Engineer: The target is a bacterial carrier domain-containing protein, with this sequence: MNDLRQKITVQFHETLDATDSKLLVDELKDDTVLLDSGLDSLGFAILVARLEEELEFDPFVEMEDAVYPVTFGDFIAIYERREAQE

The starting antibody Fv is: VH: EVQLVESGGGLVKPGGSLRLSCAASGFTVSDRFMNWVRQAPGKGLEWVGRIISKLFGSPTDYAAPVKGRFTISRDDSKNTLYLQMNSLKSEDTAVYYCTTGGLSARAAFAFDYWGQGTLVTVSS VL: QSVLTQPPSVSGAPGQRVTISCTGSSSNIGGYPFVYWYQQLPGTAPKLIIYGNNKRPSGVPDRFSASKSGPSASLAITGLQAEDEADYYCQSLDLSGNYENVFGTGTKVTVL

Folding the sequences together gives this model.
């Protein structure tokens, strides 16, 4: 659980590989804009699906608002807030 | 209550065109992945294509046998999904179903709700 | 065109357990985390009975269960009943190329 960020980061790269996509920045950082990262909208849906299988929760379906994360840091924070509620 | 009602099927000659409609109620079509799935008489299910949510610019994807001939579109003001079929072939003969994905990532690529289907027959 | 392989038919007596295999590849079942299952009663539209490997939509009895291992998945029906006689399809997403949805070849379940 201290490695939630690492699990998300690893899965992000694995999802890029599985979808034959490439990271479009030198390094995935918290301020990386997701739509500029190389992960398209379908890739994002696949990433969340892969994370749900690994983590056994989907924080997006639990949210009342349809909030699309802008940056990688925003994305991670959604998962960190959900884990903290346990 | 989610409902999907397909219409526009019928008999058409090879090379012809046809437009199918799917009227949706109980949800907003632009918020979900929407799909067309077909089933030839006595055969299995075959995915035709999708349009994804408006948030991502509504991109479309198609199965290889129909790519370049079929076009999926959506009219948000009528909450309606369309399938424009051009250059029809006999192998396009099938019941065409309109389907929606679920809201969660686990269900987004599922076919959660189905219409009753509309029959398209391509025959000389 | 990618397709998932299922046995053409399986059968069982009322009360028995039947299983339906669904075999894909590393680019679909092996790469995408979820397999979905559909029941199609004669003359009707398909109905989602399993989503996300082992989840059941509301109203689907718990005698339907499913699992996934590597590039393969399995649907089990326990306590087989006459109304379970139908065609069953698995479905996955193929991550190669254009993210095509792929269905299994279909399995007819016959209740003896």
């Amino acid at each position: 659980m201290n490695d939630l960020r690492q699990k998300i980061t690893v899965q992000f790269h694995e999802t890029l590989d599985a979808t034959d996509s490439k990271l479009l920045v030198d390094e995935l950082k918290d301020d990386t804009v997701l739509l500029d990262s190389g992960l398209d909208s379908l890739g994002f849906a696949i990433l969340v699906a892969r994370l749900e299988e690994e983590l056994e929760f989907d924080p997006f379906v639990e949210m009342e608002d349809a909030v699309y994360p802008v940056t990688f840091g925003d994305f991670i924070a959604i998962y960190e807030r959900r884990e903290a509620q346990e | 209550e989610v409902q999907l009602v397909e219409s526009g099927g019928g008999l058409v000659k090879p090379g012809g065109s046809l437009r199918l409609s799917c009227a949706a109620s109980g949800f907003t079509v632009s918020d979900r992945f929407m799909n067309w799935v077909r089933q030839a008489p006595g055969k299995g299910l075959e995915w035709v294509g999708r349009i994804i949510s408006k948030l991502f610019g509504s991109p479309t994807d198609y199965a290889a046998p129909v790519k370049g001939r079929f076009t999926i579109s959506r009219d948000d003001s009528k909450n309606t999904l369309y399938l424009q079929m051009n250059s029809l072939k006999s192998e396009d003969t099938a019941v065409y179903y309109c389907t929606t994905g679920g809201l969660s990532a686990r269900a987004a690529f599922a076919f959660d709700y189905w219409g009753q289907g509309t029959l398209v027959t391509v025959s000389s | 065109q990618s397709v998932l392989t299922q046995p053409p038919s399986v059968s069982g007596a009322p009360g028995q357990r039947v299983t339906i295999s669904c075999t894909g590849s590393s680019s679909n079942i092996g790469g995408y985390p979820f397999v979905y299952w559909y029941q199609q009663l004669p003359g009707t539209a398909p109905k989602l009975i399993i989503y996300g490997n082992n989840k059941r939509p509301s109203g689907v009895p718990d005698r339907f269960s499913a699992s996934k291992s590597g590039p393969s998945a399995s649907l089990a029906i326990t306590g087989l009943q006459a109304e379970d006689e139908a065609d069953y399809y698995c479905q996955s997403l193929d991550l190669s190329g254009n993210y095509e949805n792929v269905f299994g070849t279909g399995t007819k379940v016959t209740v003896l």

Analyst: All structures and binding outcomes here are computed predictions, not measurements.

Engineer: With each chain numbered sequentially, H: and L: marking the antibody's heavy and light chains, and target residues unprefixed, the first candidate has L:G31S and L:N101S. What happens?

Analyst: The pair is predicted to improve binding and becomes the parent, the design on which further replacements are made. In CDR-L1, L:Ser31 keeps the backbone hydrogen bond that glycine makes to Arg50. In CDR-L3, neither L:Asn101 nor L:Ser101 has a lasting contact with the target. The contacts therefore don't explain the gain, and neither replacement can take the credit alone.

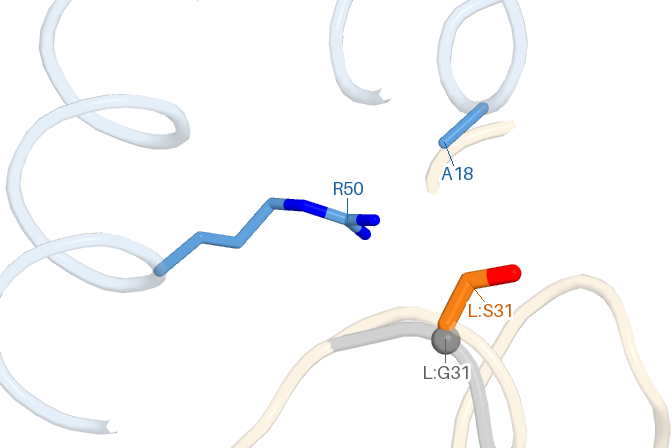
L:G31S near Ala18 and Arg50, with the old residue in gray, the new side chain in orange and target residues in blue. These views use one predicted model apiece and draw its polar contacts as dashes; the text follows the consensus of the predictions, so the two can differ.

Engineer: What about H:A105R in CDR-H3 with L:P33E in CDR-L1?

Analyst: Predicted affinity decreases sharply, so the parent stays. H:Ala105 fits against Val48, Ala49 and Glu52, with backbone hydrogen bonds to Glu52 and Asp58, whereas arginine only grazes Glu52. L:Glu33 forms a salt bridge to Arg50 but gives up proline's packing against Ala49, Arg50 and Glu53. L:Leu95 also loses Ile46. Arginine may be too large for the alanine's place, though the two effects can't be separated.

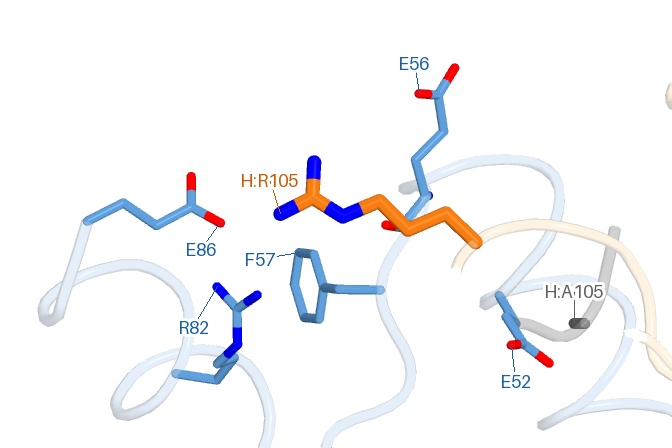
H:A105R, with the old binder laid onto the new pose, near target residues including Glu52, Glu56 and Phe57.

Engineer: How do H:S104R and H:F109I, both in CDR-H3, fare together?

Analyst: They are predicted to impair binding and are dropped. H:Ser104 only brushes the target, while arginine makes a salt bridge with Glu52 and rests against Val61. L:Tyr99 also gains a hydrogen bond to Asp40. However, H:Phe109 covers Leu42, Ala45 and Ile46, and isoleucine holds none of them. Uncovering that hydrophobic helix face plausibly costs more than the new polar contacts return.

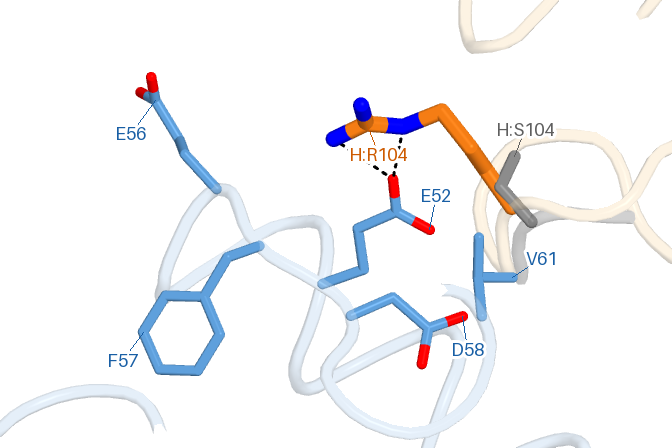
H:S104R with target residues including Glu52, Asp58 and Val61.

Engineer: And L:P33M combined with L:L93W in CDR-L3?

Analyst: That combination is predicted to be harmful and isn't kept. Methionine just skims Ile46 and Arg50, where proline sits firmly against Ala49, Arg50 and Glu53. Tryptophan meets Leu42 in place of leucine's partner, Ile46. CDR-H3 picks up some contacts, but H:Phe109 loses Leu42 and L:Leu95 loses Ile46. The larger side chains may be disturbing their neighbors' fit.

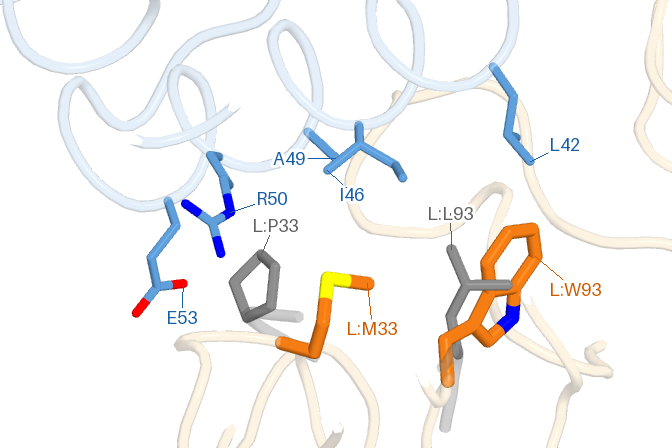
L:P33M and L:L93W with the target's Leu42, Ile46, Ala49, Arg50 and Glu53.

Engineer: What comes of H:L55E in CDR-H2 with L:Y99S in CDR-L3?

Analyst: They are predicted to be harmless, but bring no gain, so the parent stands. Glutamate keeps leucine's contact with Ala66 and loses Val67. Serine keeps tyrosine's contact with Leu42 and loses Thr19 and Ile46, while H:Ile52 comes off Leu42. The contacts don't explain why this thinner interface does about as well.

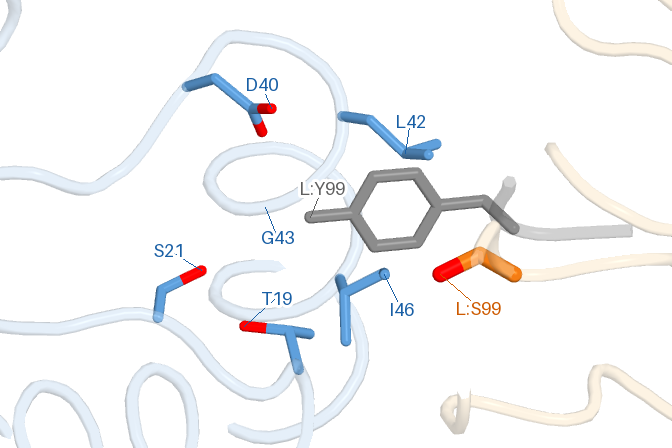
L:Y99S with target residues including Thr19, Leu42 and Ile46.

Engineer: Another candidate has L:Y32F in CDR-L1 and L:L95F in CDR-L3. How does it compare?

Analyst: Predicted affinity decreases, and it is set aside. Both positions keep their partners: L:Phe32 lightly touches Ala49, and L:Phe95 lies against Ala18 and Ile46. The losses appear in the heavy chain, where H:Ile52 leaves Leu42 and H:Phe56 leaves Tyr68. That suggests an indirect effect on how the antibody sits, without identifying which replacement is responsible.

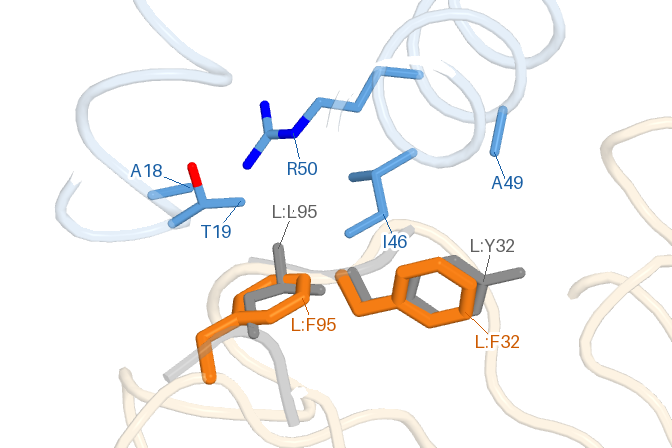
L:L95F and L:Y32F with the target's Ala18, Thr19, Ile46, Ala49 and Arg50.

Engineer: What does H:R106Y do by itself?

Analyst: It is predicted to impair binding, so arginine stays in this CDR-H3 position. H:Arg106 holds Glu52 through both a backbone hydrogen bond and a salt bridge. Tyrosine keeps the backbone bond and leans on Glu52, but has no charge to pair with it. A rigid aromatic ring probably suits this acidic spot less well than a flexible polar side chain.

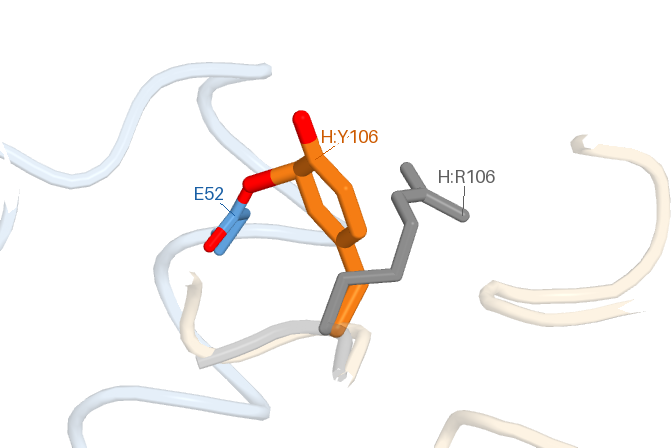
H:R106Y beside the target's Glu52.

Engineer: How about H:F56G in CDR-H2 with L:P33D?

Analyst: Predicted affinity is about the same, and the parent is retained. Glycine preserves the backbone hydrogen bond to Ser41 but lacks the ring that lies against Phe44, Ala45 and Tyr68. Aspartate keeps none of proline's contacts. Meanwhile H:Arg106 gains Glu53 and L:Phe34 gains Arg50. Those gains may compensate, though they hardly account for so much lost packing being tolerated.

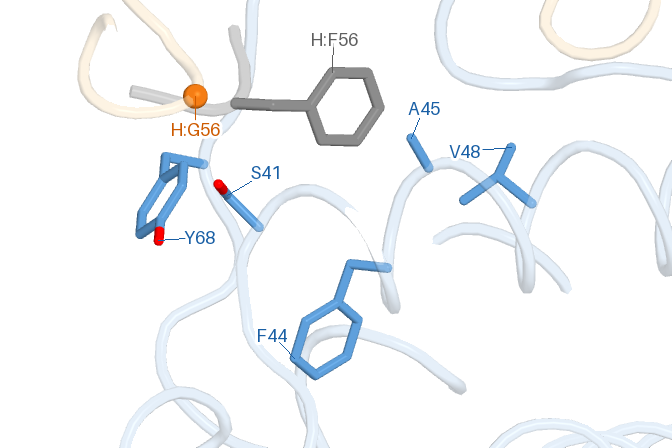
H:F56G with the target's Ser41, Phe44, Ala45, Val48 and Tyr68.

Engineer: And the single replacement L:L95N?

Analyst: It is predicted to be harmful and isn't carried forward. L:Leu95 nestles against Ala18 and Ile46, while asparagine makes no stable contact. The two side chains are similar in size, so the likely issue is polarity: an amide gains little by leaving water for a nonpolar patch.

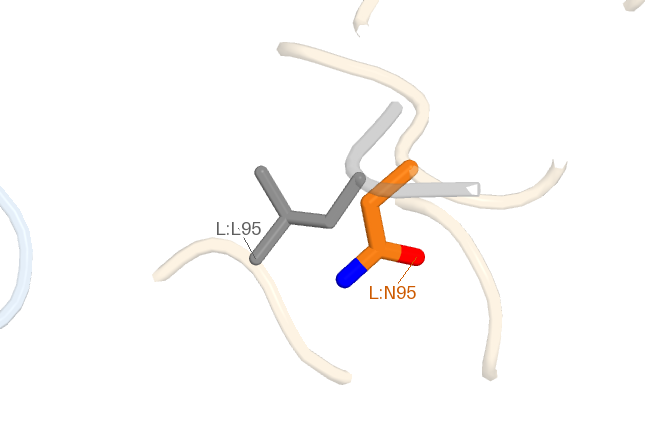
L:L95N, with the old binder laid onto the new pose and no target residue close enough to be drawn.

Engineer: What happens with L:L95I and its neighbor L:S96G?

Analyst: This pair is predicted to be harmless, without displacing the parent. Isoleucine keeps Ala18 and Ile46 and also reaches Thr19. L:Ser96 only grazes Asp20, and glycine is similarly peripheral, near Ala18 and Asp20. Taken with the asparagine and phenylalanine candidates, this suggests that a medium-sized aliphatic side chain suits the place of L:Leu95.

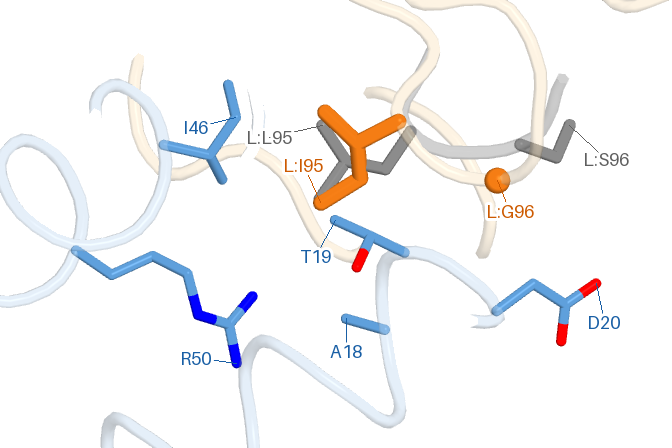
L:L95I and L:S96G with target residues including Ala18, Thr19, Asp20 and Ile46.

Engineer: What about L:S96I alone?

Analyst: Predicted affinity holds roughly level, so serine remains. Isoleucine makes only glancing contact with Ala18, Thr19 and Asp20, although L:Tyr99 gains a hydrogen bond to Asp40. The position seems to lie on the rim of the interface, where side-chain size matters little.

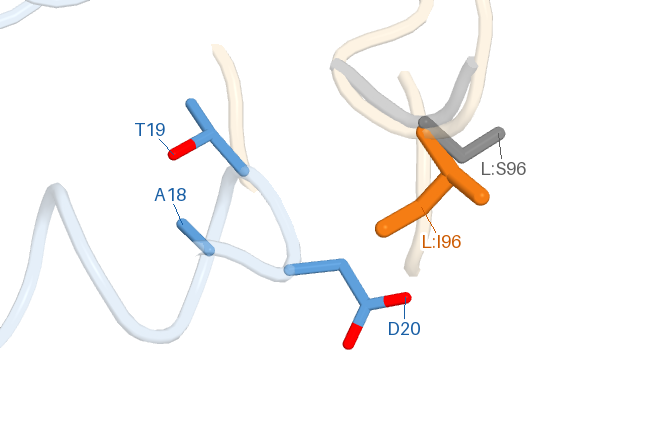
L:S96I with the target's Ala18, Thr19 and Asp20.

Engineer: How does H:I52A in CDR-H2 do with H:A110G in CDR-H3?

Analyst: Predicted affinity increases, and this candidate becomes the parent. H:Ile52 presses against Leu42, which alanine scarcely reaches. H:Phe33 in CDR-H1 now contacts Leu42 instead of Ala45, and L:Tyr99 gains packing and a hydrogen bond with Asp40. Neither H:Ala110 nor H:Gly110 holds the target. Trimming the side chains may let nearby aromatic rings settle differently, but the gain belongs to the pair.

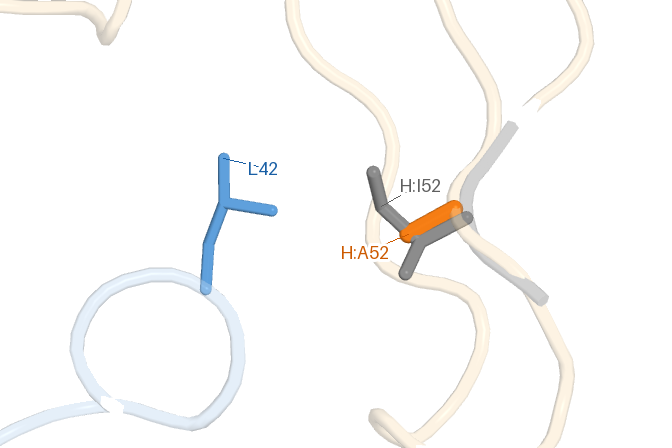
H:I52A beside the target's Leu42.

Engineer: On that parent, what does H:A105G do?

Analyst: It is predicted to be helpful and is carried forward. Glycine gives up alanine's packing against Val48 and Ala49 and its backbone hydrogen bond to Glu52, keeping the one to Asp58. L:Pro33 also loses Ala49. In exchange, H:Ser104 hydrogen-bonds to Asp58, H:Leu103 meets Val61 and H:Pro59 meets Ser41. Glycine's small size and backbone freedom probably let the surrounding CDR-H3 loop fit more closely.

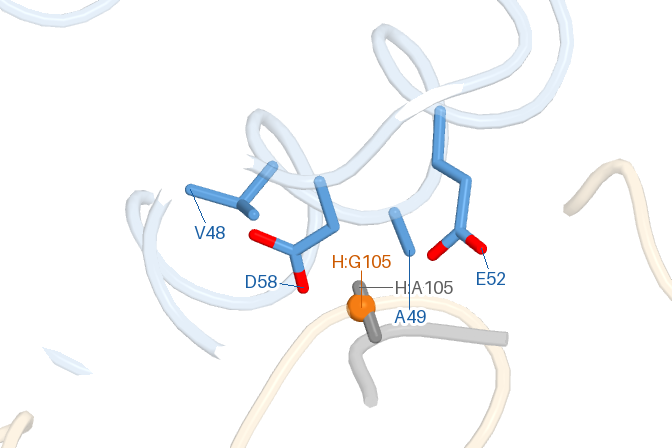
H:A105G with the target's Val48, Ala49, Glu52 and Asp58.

Engineer: And H:G105F together with H:F109V?

Analyst: They are predicted to impair binding severely, and neither is kept. H:Phe105 finds a broad surface on Phe44, Ala45, Val48, Phe60 and Tyr68, but the backbone bond to Asp58 disappears. Valine loses the hold that H:Phe109 has on Leu42, Ala45 and Ile46. The antibody shifts on the target, making new contacts at Ser41 and Leu35 while H:Leu55 leaves Phe60, Ala66 and Val67. Either replacement could drive the loss, and a well-packed new ring evidently doesn't guarantee a better prediction.

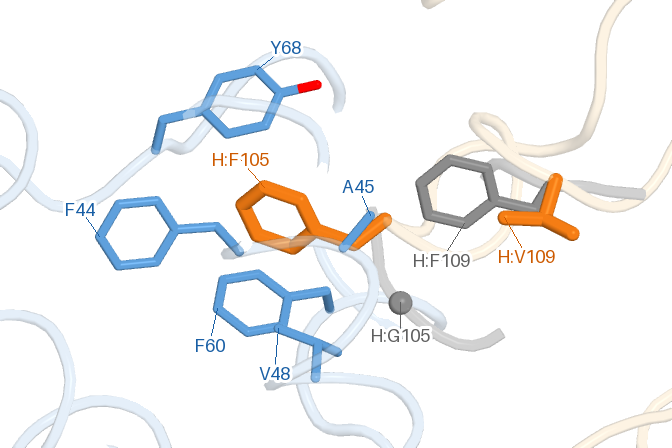
H:G105F and H:F109V, with the old binder laid onto the new pose, near the target's Phe44, Ala45, Val48, Phe60 and Tyr68.

Engineer: What is the outcome for H:F56Y with H:R106Q?

Analyst: Together they are predicted to be harmless, and the parent is unchanged. Tyrosine reproduces phenylalanine's backbone bond to Ser41 and its packing against Phe44, Ala45, Val48 and Tyr68. Glutamine loses the salt bridge to Glu52 but keeps the backbone bond and packing there. The charge thus appears dispensable in this pairing, perhaps because glutamine is still flexible and polar.

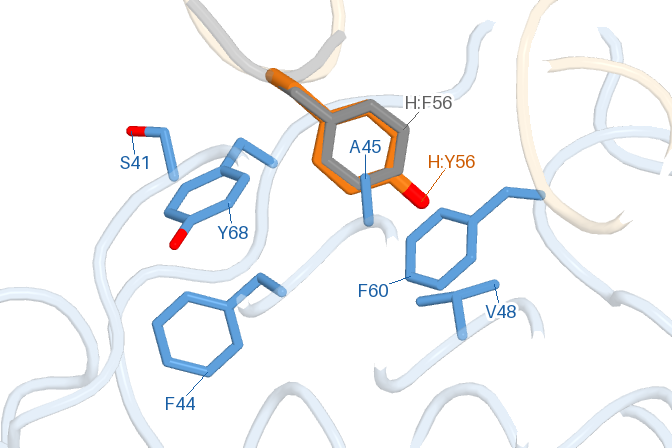
H:F56Y with target residues including Ser41, Phe44, Val48 and Tyr68.

Engineer: How does H:L55Y compare with the parent?

Analyst: Predicted affinity decreases, so leucine stays. H:Leu55 tucks against Phe60, Ala66 and Val67, whereas tyrosine retains only Ala66. Glutamate also keeps only Ala66 and is tolerated in its earlier pairing, so lost contact may not be the whole story. The ring's bulk or the changed parent could matter too.

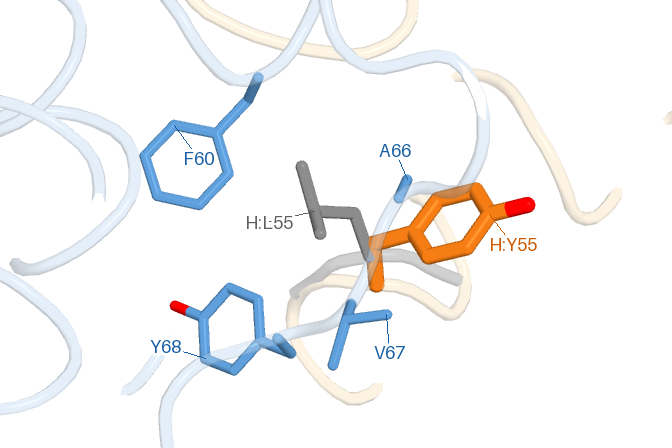
H:L55Y with the target's Phe60, Ala66, Val67 and Tyr68.

Engineer: What about H:R50Y in CDR-H2 with L:Y99H?

Analyst: The pair is predicted to be very harmful and is discarded. H:Tyr50 contacts Leu42 just as H:Arg50 does. L:His99 keeps Thr19, Leu42 and Ile46 but loses the packing and hydrogen bond with Asp40, perhaps because it is shorter than tyrosine. That alone is a doubtful explanation for so large a drop, since L:Y99S is tolerated in an earlier pairing. The heavy-chain replacement may contribute in ways the contacts don't show.

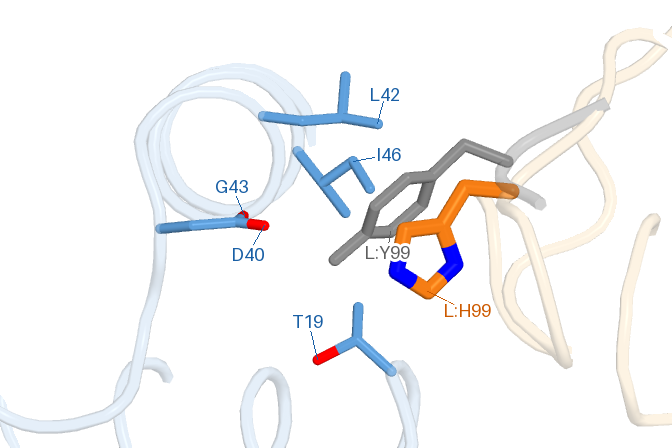
L:Y99H with target residues including Thr19, Asp40, Leu42 and Ile46.

Engineer: Which design comes out best overall?

Analyst: The one carrying L:G31S, L:N101S, H:I52A, H:A110G and H:A105G. Its predicted affinity increases greatly over the starting design, and its interface is modelled with confidence.

Its sequence is: VH: EVQLVESGGGLVKPGGSLRLSCAASGFTVSDRFMNWVRQAPGKGLEWVGRIASKLFGSPTDYAAPVKGRFTISRDDSKNTLYLQMNSLKSEDTAVYYCTTGGLSGRAAFGFDYWGQGTLVTVSS VL: QSVLTQPPSVSGAPGQRVTISCTGSSSNIGSYPFVYWYQQLPGTAPKLIIYGNNKRPSGVPDRFSASKSGPSASLAITGLQAEDEADYYCQSLDLSGNYESVFGTGTKVTVL

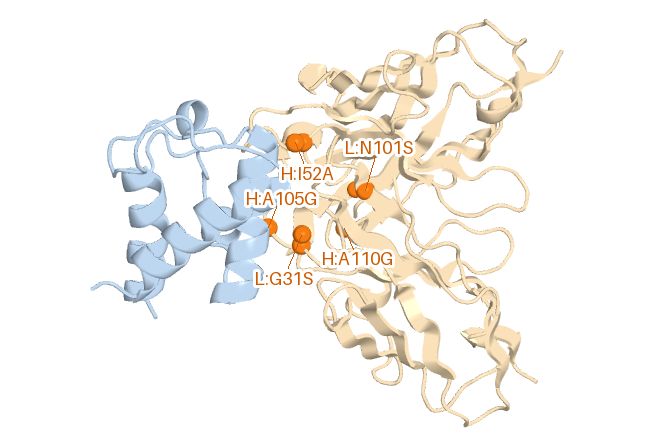
The whole final complex, with the target in pale blue, the binder in pale orange and side chains that differ from the start as orange spheres.

Engineer: So what does this target want from a binder?

Analyst: The predictions favor hydrophobic cover for the helix face at Leu42, Ala45 and Ile46. H:Phe109 spans it, supported by H:Phe33, L:Leu93 and L:Tyr99, which also hydrogen-bonds to Asp40. Both candidates that swap H:Phe109 for a smaller branched residue do worse, though each carries a second replacement. Beside Ala18 and Ile46, the preference is for L:Leu95 or a similar aliphatic residue. H:Leu55 suits the patch at Phe60, Ala66 and Val67, and H:Phe56 covers Phe44 and Tyr68, although that position tolerates both tyrosine and glycine in paired replacements.

At the acidic Glu52 and Asp58, the predictions favor backbone hydrogen bonds from CDR-H3, with tiny H:Gly105 followed by a flexible polar residue such as H:Arg106. They also favor the smaller H:Ala52 and H:Gly110 as a pair. They count against tyrosine in place of H:Leu55 or H:Arg106, and asparagine in place of L:Leu95. With less certainty about the individual cause, they also disfavor a bulky residue in place of H:Gly105, L:P33M with L:L93W, L:Y32F with L:L95F, and H:R50Y with L:Y99H.